Side-chain requirements for a minibinder against archaeal MoaC

The binding site on archaeal cyclic pyranopterin monophosphate synthase (MoaC) posed a mixed chemical problem. A helix exposing valine, isoleucine and leucine among polar side chains lay between a highly charged loop and the edge of a sheet. A binder had to cover the nonpolar patch while accommodating the charges and hydrogen-bonding groups around it. All structures and binding outcomes described here were predicted by computation, and none was measured.

Target sequence: MVDISKKPVVEREALAEGVIILKPETIKLIKENKIEKGDVLQISSVCALNAVKKTPELVPFCHPIPIESVRPEFEIGDTYIKVRVKVKASSKTGVEMDALSGVLNALLNIWDLVKKYEKDSSGNYPFTRIQDVRVVKKVKYD

Starting design: GDVEDALIYAKALLSILKKYPKIKKSGNRSAARFAKEIVDQLKDYLGVNDPELKSLLKESVKLIRKYKPFSDLGIDDEEVIKILEKAINN

Backbone model:
Amino acid sequence: MVDISKKPVVEREALAEGVIILKPETIKLIKENKIEKGDVLQISSVCALNAVKKTPELVPFCHPIPIESVRPEFEIGDTYIKVRVKVKASSKTGVEMDALSGVLNALLNIWDLVKKYEKDSSGNYPFTRIQDVRVVKKVKYD
Amino acid sequence: GDVEDALIYAKALLSILKKYPKIKKSGNRSAARFAKEIVDQLKDYLGVNDPELKSLLKESVKLIRKYKPFSDLGIDDEEVIKILEKAINN
Repeated sequence: MVDISKKPVVEREALAEGVIILKPETIKLIKENKIEKGDVLQISSVCALNAVKKTPELVPFCHPIPIESVRPEFEIGDTYIKVRVKVKASSKTGVEMDALSGVLNALLNIWDLVKKYEKDSSGNYPFTRIQDVRVVKKVKYD
Repeated sequence: GDVEDALIYAKALLSILKKYPKIKKSGNRSAARFAKEIVDQLKDYLGVNDPELKSLLKESVKLIRKYKPFSDLGIDDEEVIKILEKAINN
């Protein structure tokens, strides 16, 4: 854990994104709100928010930051869902790890909510993957 | 901020409750547990005064009374409702 005791508190923002690849049939079920456990995107929004708030538990060398805003957004394509998470805080350190934590946990929970539709006859996931996880940008307001 | 966070929790709670009869038939108690965790997070937002939030929570209270999801965890559904009513009536 880096010593930041002398750094000023400034407004910071980060945007992260990632993609889950799904079968077209699964995407259709999500769009029609037919997934058994609830609305996939609304549940995944909670999962993003929770992971952002718990980032120091998930990434042990990150400093705890009082998070001020978490905004998960989703893009649904024919064979994918893209998750974007924007995080804002007034802090001594950036919030990009917090944004990445939100993205990754949202994607993981999308997978879990739809896994029964993605399995093959052996119980494996031949098509499902999480990919293209990245920090899109960071902003520091001096 | 607090309004947007509370709306995220409230929307997810309602979506689970609307499907609770189907989830219960599958024998899956994880949905009731997650719904309870969402209510516990909403405790941090009981002072939020927002019409959309109150509307979502009022509908959730109706579904909790109807389906009694927290009784499946051994929890009194009316005690959970009291938590949500603090936000509804603030």

The starting design, a 90-residue helical minibinder, met the target with its first two helices. In the first, Ile8, Tyr9, Ala12 and Ile16 faced the target's helix, and Lys19, Ile23 and Ser26 reached its loop around Lys37. The second contributed Phe34 and Tyr45. Each variant carried mutations in the binder and was compared with the baseline, the best design up to that point.

A12G, in the middle of the first helix, was computed to be favorable. The alanine had packed against the target's Gln42, whereas glycine only grazed Gln42 and Val46. The binder's Ile38 gained a contact with the target's Val46, and its Lys19 stopped packing against the target's Asn33. Glycine usually costs a helix some stability, but removing the methyl group may have let the two surfaces settle closer together. This variant became the baseline.

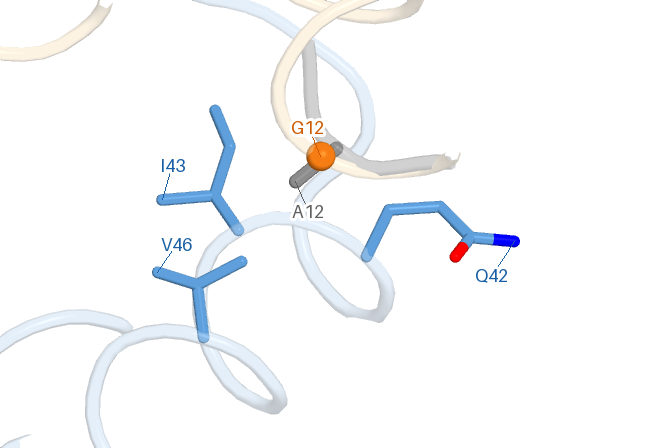
A12G near the target's Gln42, Ile43 and Val46, with the old side chain in gray, the new one in orange and target residues in blue. Each close-up shows one of several predicted models, with close polar atoms joined by dashes; a bond that most other predictions lack is treated as absent in the text.

A87G made no appreciable difference to predicted binding. This position, in the binder's fifth helix, had no persistent contact with the target as either alanine or glycine, which probably explained the indifference. The baseline was retained.

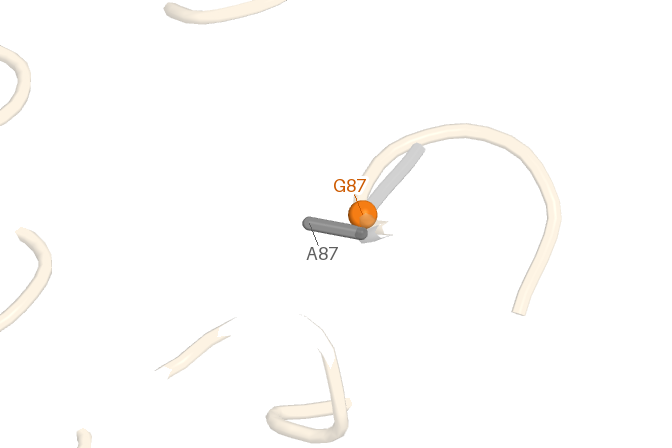
A87G, with no target residue close enough to be drawn.

K11H was also computed to be neutral. Lysine at this first-helix position had rested against the target's Gln42, and histidine did the same. The contact apparently required neither a full positive charge nor a flexible chain. Lys11 was kept.

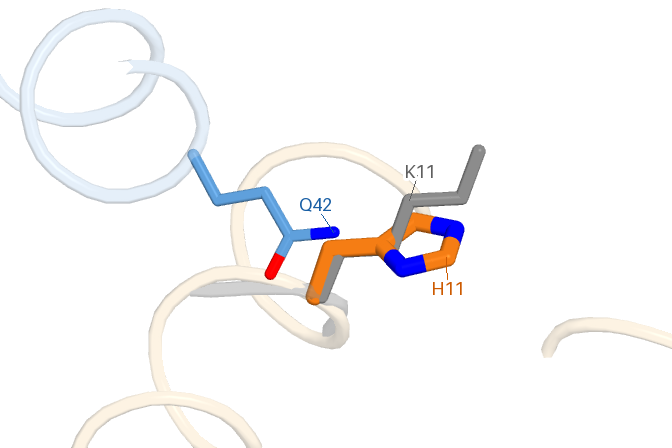
K11H beside the target's Gln42.

I38F, in the second helix, was computed to be strongly unfavorable. Phenylalanine still touched the target's Val46, as isoleucine had, but the binder's neighboring Phe34 lost its packing against the target's Ile43 and Val46. New contacts from the first helix to the target's Asn33, Glu36 and Asn50 did not compensate. The rigid ring probably crowded a space suited to a smaller side chain, and the mutation was dropped.

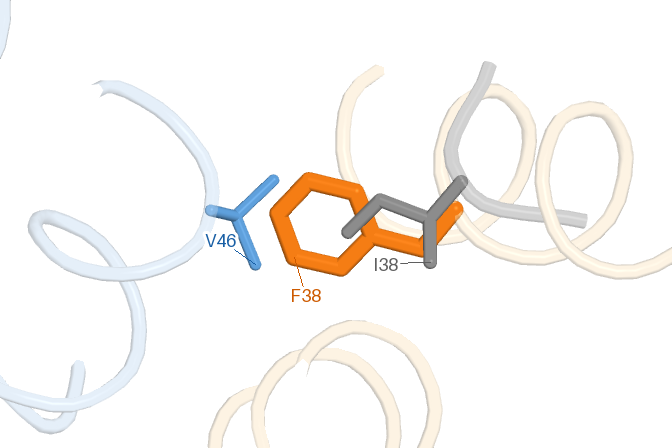
I38F beside the target's Val46.

The double mutation D5Y/K11V, in the first helix, was computed to be unfavorable. Asp5 had packed against the target's Leu49 and formed a salt bridge with its Arg71. Tyrosine gave up that bridge but extended its packing to the target's Ser69 and Val70 and hydrogen-bonded to the backbone of Glu68 and Ser69. Val11 preserved the contact with the target's Gln42. The lost charge pair or valine's lower helix propensity could have been responsible, but the two mutations were not separated. Neither was carried forward.

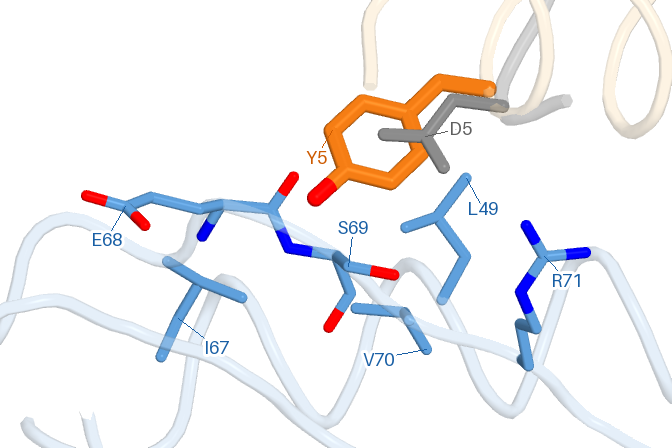
D5Y near the target's Leu49 and its segment from Ile67 to Arg71.

For I38W, the computed effect was strongly unfavorable. Tryptophan reached the target's Ile43 as well as Val46, while the binder's Phe34 again lost both. The larger ring appeared to take over its neighbor's surface, repeating the pattern seen with phenylalanine. Ile38 stayed in the baseline.

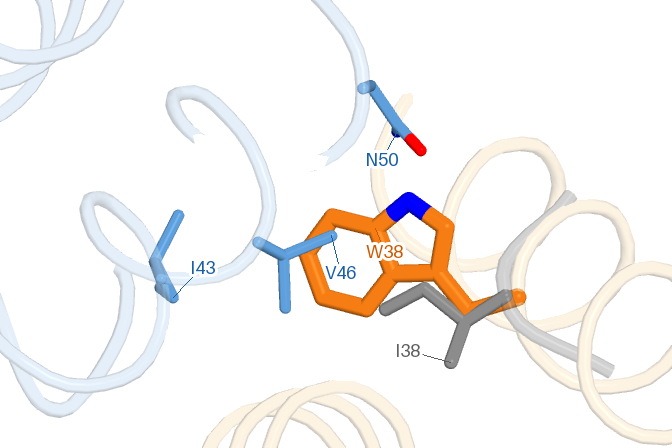
I38W near the target's Ile43, Val46 and Asn50.

I8Y, in the first helix, was computed to be highly unfavorable. Isoleucine had nestled among the target's Ser45, Val46, Leu49 and Pro72. Tyrosine kept the others but lost Val46, and a new salt bridge between the binder's Asp5 and the target's Lys53 did not offset the change. A long, flat ring was probably a poor match for a hollow that a compact, branched side chain had filled. The mutation was not adopted.

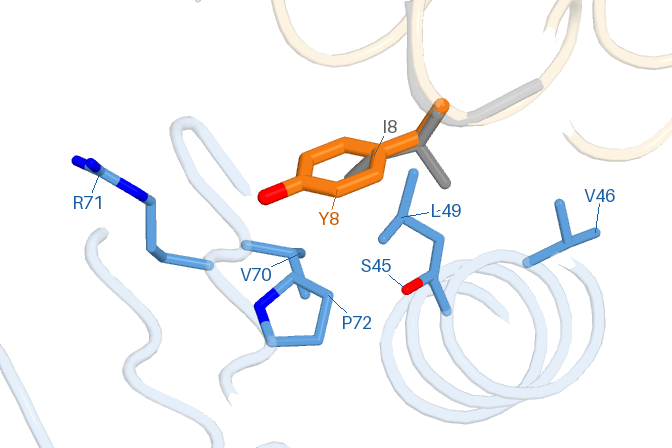
I8Y among the target's Ser45, Val46, Leu49 and Pro72.

S26T left predicted binding essentially unchanged. In this baseline Ser26, at the far end of the first helix, only brushed the target's Glu36, and threonine did likewise. The added methyl group evidently found little to interact with, and serine was retained.

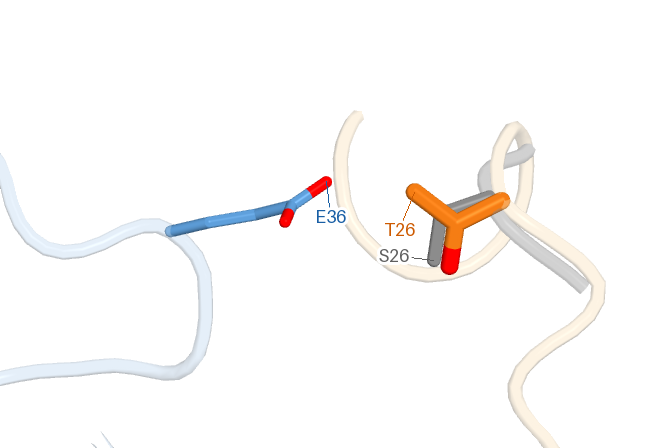
S26T beside the target's Glu36.

Combining D5Y/Y9D was computed to be unfavorable. Tyr5 again exchanged the salt bridge to the target's Arg71 for packing and backbone hydrogen bonds around Ser69. Tyr9 had covered the target's Val46 and Leu49 and hydrogen-bonded to its Asn50 and Lys53, whereas aspartate lost those bonds and hardly reached the nonpolar pair. The binder's Phe34 also left the target's Ile43. A short, charged side chain was a plausible liability on this patch, although the cost could not be assigned to either mutation alone. The baseline stood.

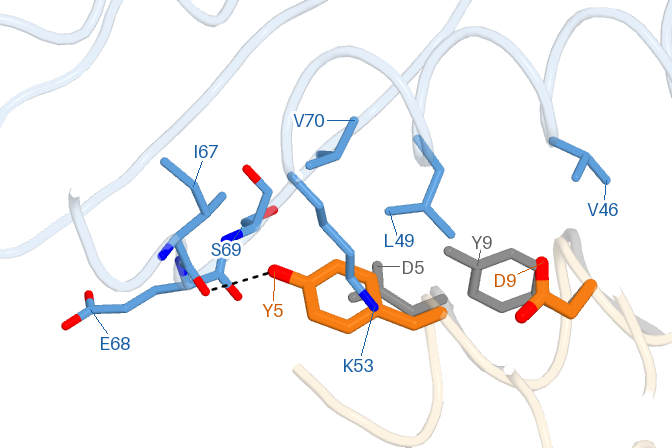
D5Y/Y9D near the target's Val46, Leu49, Lys53 and Ile67 to Val70.

N28S/A32I was computed to be favorable. Position 28, in the loop between the binder's first two helices, only skimmed the target's Lys37 before and after, and position 32, in the second helix, made no lasting target contact in either form. The changes appeared in their neighbors: the binder's Ser30 gained a hydrogen bond to the target's Lys37, and its Ala31 packed against the same lysine, while its Phe34 lost contact with the target's Ile43. The pair may have repositioned the start of the second helix, but their individual contributions were unresolved. Both joined A12G in the new baseline.

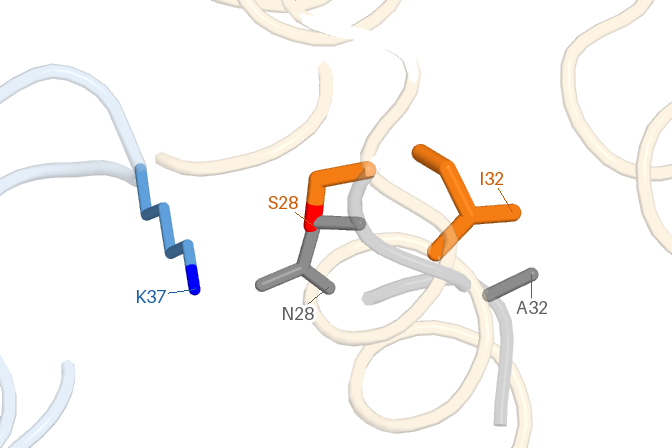
N28S/A32I near the target's Lys37.

The charge reversal K19E, in the first helix, was computed to be unfavorable. Lysine had hydrogen-bonded to the target's Asn33 and to the backbone of Asn33 and Ile35, while lying against Glu36 and Gly38. Glutamate only packed against the target's Lys37. An ammonium group can donate hydrogen bonds to backbone carbonyls and a carboxylate cannot, which probably accounted for the result. Lys19 was kept.

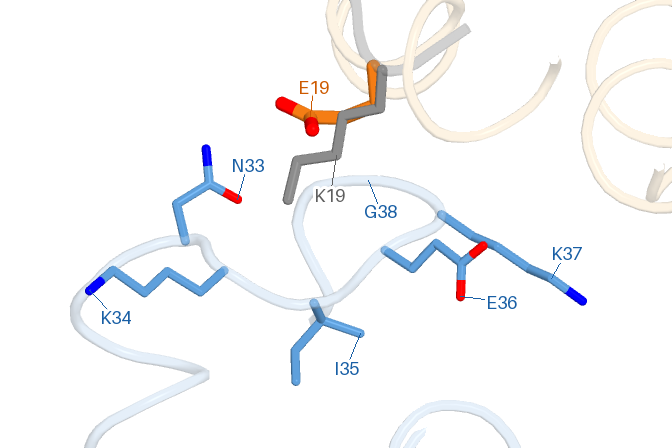
K19E beside the target's loop from Asn33 to Gly38.

With I8Q, the computed outcome was strongly unfavorable. Glutamine remained against the target's Leu49 and Pro72 and added a hydrogen bond to the backbone of Val70, but it lost Ser45 and Val46. The polar bond seemed a poor exchange for isoleucine's close nonpolar fit, and the baseline was unchanged.

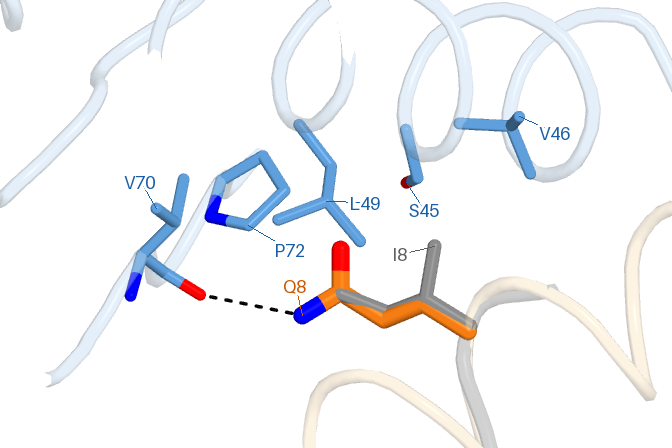
I8Q near the target's Ser45, Val46, Leu49, Val70 and Pro72.

I38Y was computed to be strongly unfavorable. Isoleucine had packed against the target's Val46, but the tyrosine variant could not be placed on the target reliably, so no new contacts could be assigned. The outcome was consistent with the crowding inferred for the other aromatic residues here. The mutation was discarded.

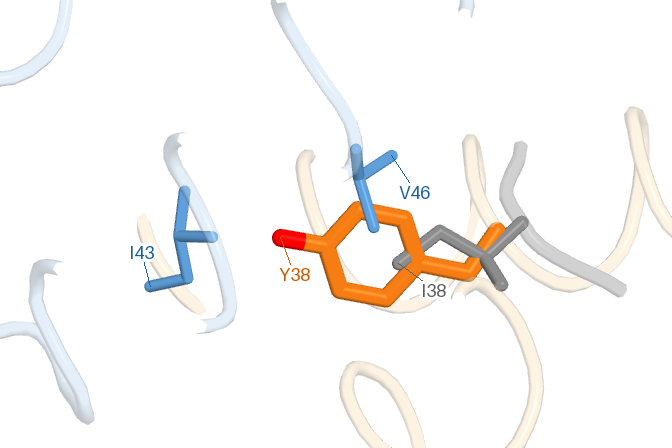
I38Y near the target's Ile43 and Val46.

Pairing I8Y/S30Y was computed to be highly unfavorable. Tyr8 held on to the target's Ser45 and Pro72 but lost Val46 and Leu49. In the second helix, Tyr30 had no stable target contact in place of serine's hydrogen bond to the target's Lys37, and the binder's Ala31 also left that lysine. Because I8Y alone had already carried a large predicted penalty, the cost of S30Y remained uncertain. Neither mutation was kept.

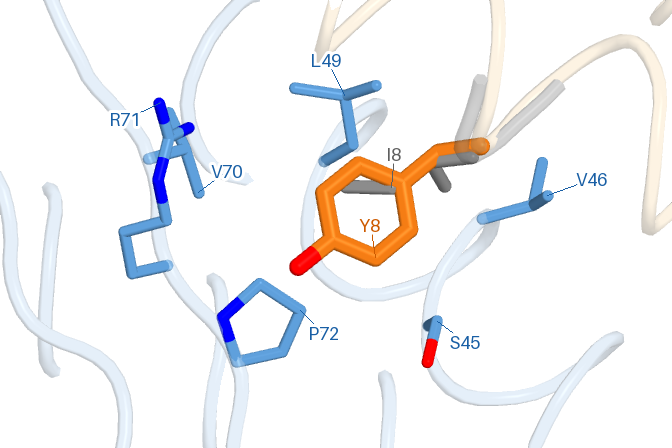
I8Y near the target's Ser45, Val46, Leu49 and Pro72.

I23M, late in the first helix, was computed to be neutral. Isoleucine had packed against the target's Lys37, and methionine reached both Lys37 and Glu36. A hydrogen bond to the target's Glu36 from the binder's Ser26 was replaced by one from the backbone of its Lys24. These exchanges appeared to balance, and Ile23 was retained.

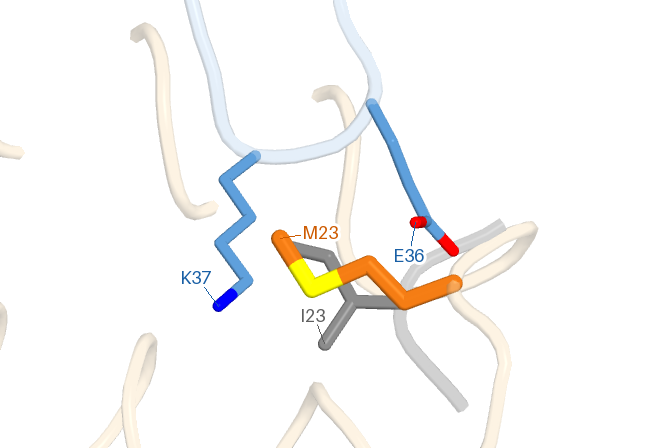
I23M beside the target's Glu36 and Lys37.

K19S/I23E was computed to be unfavorable. Serine barely reached the target loop to which Lys19 had been hydrogen-bonded, while Glu23 replaced isoleucine's packing on the target's Lys37 with a salt bridge. The binder's Ser28 and Phe34 gained contacts, but its Ser15 stopped packing on the target's Asp39 and its Ser26 lost the bond to Glu36. Loss of the lysine's bonds was a likely cause, given K19E, although I23E was not tested alone. The baseline remained in place.

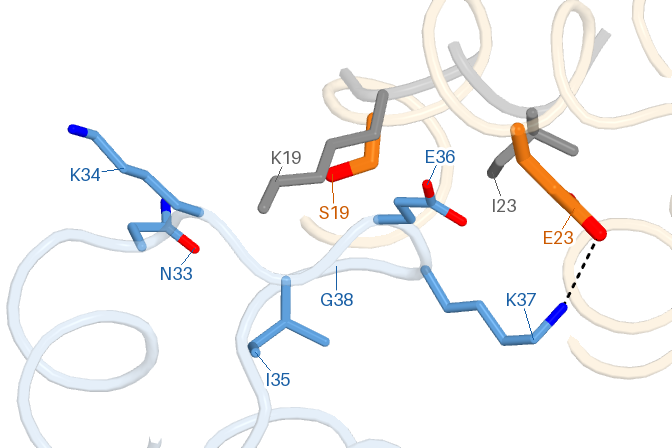
K19S/I23E beside the target's loop from Asn33 to Gly38.

F34L, in the second helix, was computed to be unfavorable. Phenylalanine had packed against the target's Val46, whereas leucine made only a glancing contact with Ile43. The binder's Glu37 gained a hydrogen bond to the target's Asn50, and its Ser26 lost the one to Glu36. Leucine probably lacked the reach to cover Val46 from this position, and Phe34 was kept.

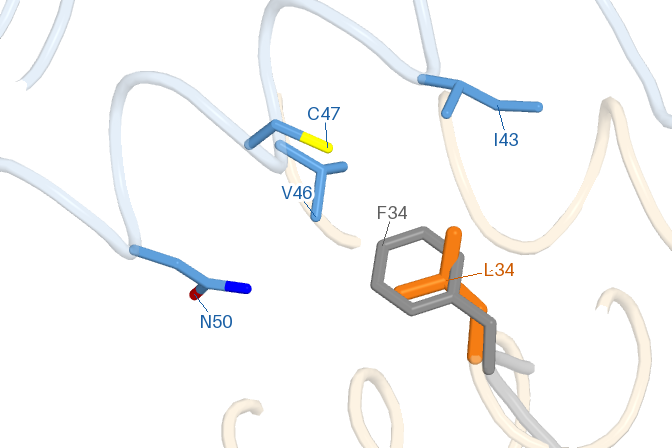
F34L near the target's Ile43, Val46, Cys47 and Asn50.

The computed effect of I8L/K19N was strongly unfavorable. Leu8 retained the target's Leu49 and Pro72 but lost Ser45 and Val46, suggesting that the position of the side-chain branch mattered as well as hydrophobicity. Asn19 hydrogen-bonded to the backbone of the target's Ile35 and Glu36 but no longer engaged Asn33. Both positions had been sensitive before, so either mutation could have contributed, and neither was adopted.

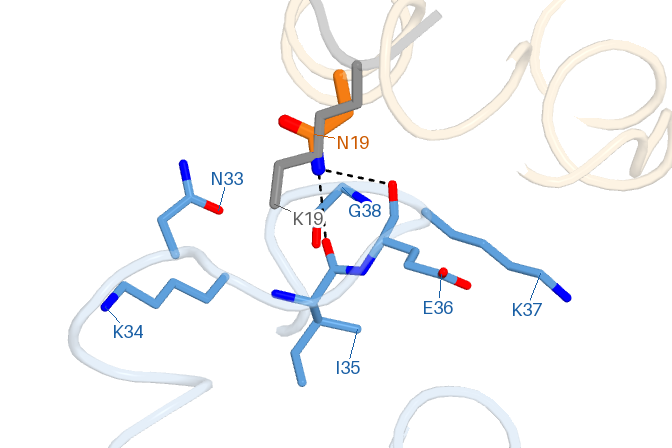
K19N beside the target's loop from Asn33 to Gly38.

G12D/S15K, in the middle of the first helix, was computed to be strongly unfavorable. Gly12 had lain just within reach of the target's Gln42 and Val46, and Ser15 had packed against its Asp39 and hydrogen-bonded to that residue's backbone. No dependable bound structure was obtained for the variant. Larger, charged side chains may not have fitted where the proteins approached so closely, but no contacts were available to test this or to separate the mutations. Both were dropped.

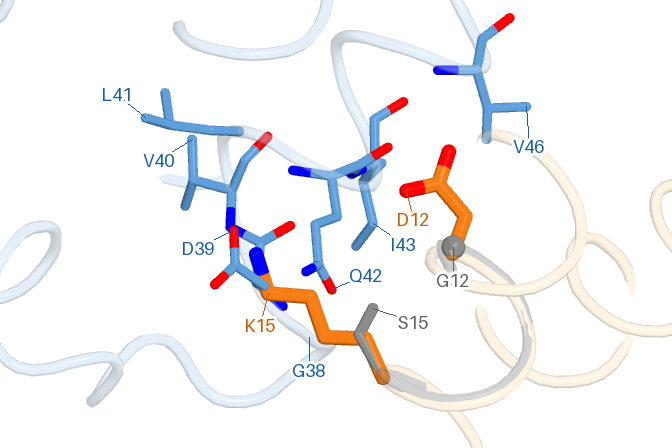
G12D/S15K laid onto the baseline's pose, near the target's segment from Gly38 to Ile43 and its Val46.

The best design overall was A12G/N28S/A32I. Its computed binding was far more favorable than that of the starting design, and its interface was predicted with confidence.

Final design: GDVEDALIYAKGLLSILKKYPKIKKSGSRSAIRFAKEIVDQLKDYLGVNDPELKSLLKESVKLIRKYKPFSDLGIDDEEVIKILEKAINN

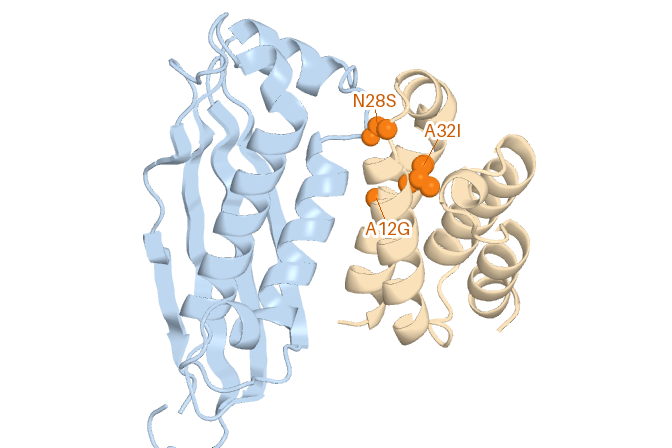
The whole final complex, with the target in pale blue, the binder in pale orange and side chains that differ from the start as orange spheres.

Taken together, the predictions favored a closely fitted nonpolar core around the target's Val46. They called for isoleucine at binder position 8, where every replacement lost contact with Val46, along with the compact Ile38 and the longer, aromatic Phe34. Glycine was preferred to alanine at position 12. The binder's Tyr9 also covered Val46 and Leu49 and its Asp5 lay against Leu49, although both were changed only in double mutants.

At the target's loop, the predictions favored a long, positively charged hydrogen-bond donor, Lys19, directed at Asn33 and Ile35. They also favored Ser28 and Ile32 as a pair, with the binder's Ser30 and Ala31 meeting the target's Lys37. Conservative changes were tolerated at binder positions 11, 23 and 26. The changes to avoid, by these predictions, were aromatic rings at 8 or 38, glutamine at 8, leucine at 34, an acidic residue at 19, and charged side chains introduced together at 12 and 15.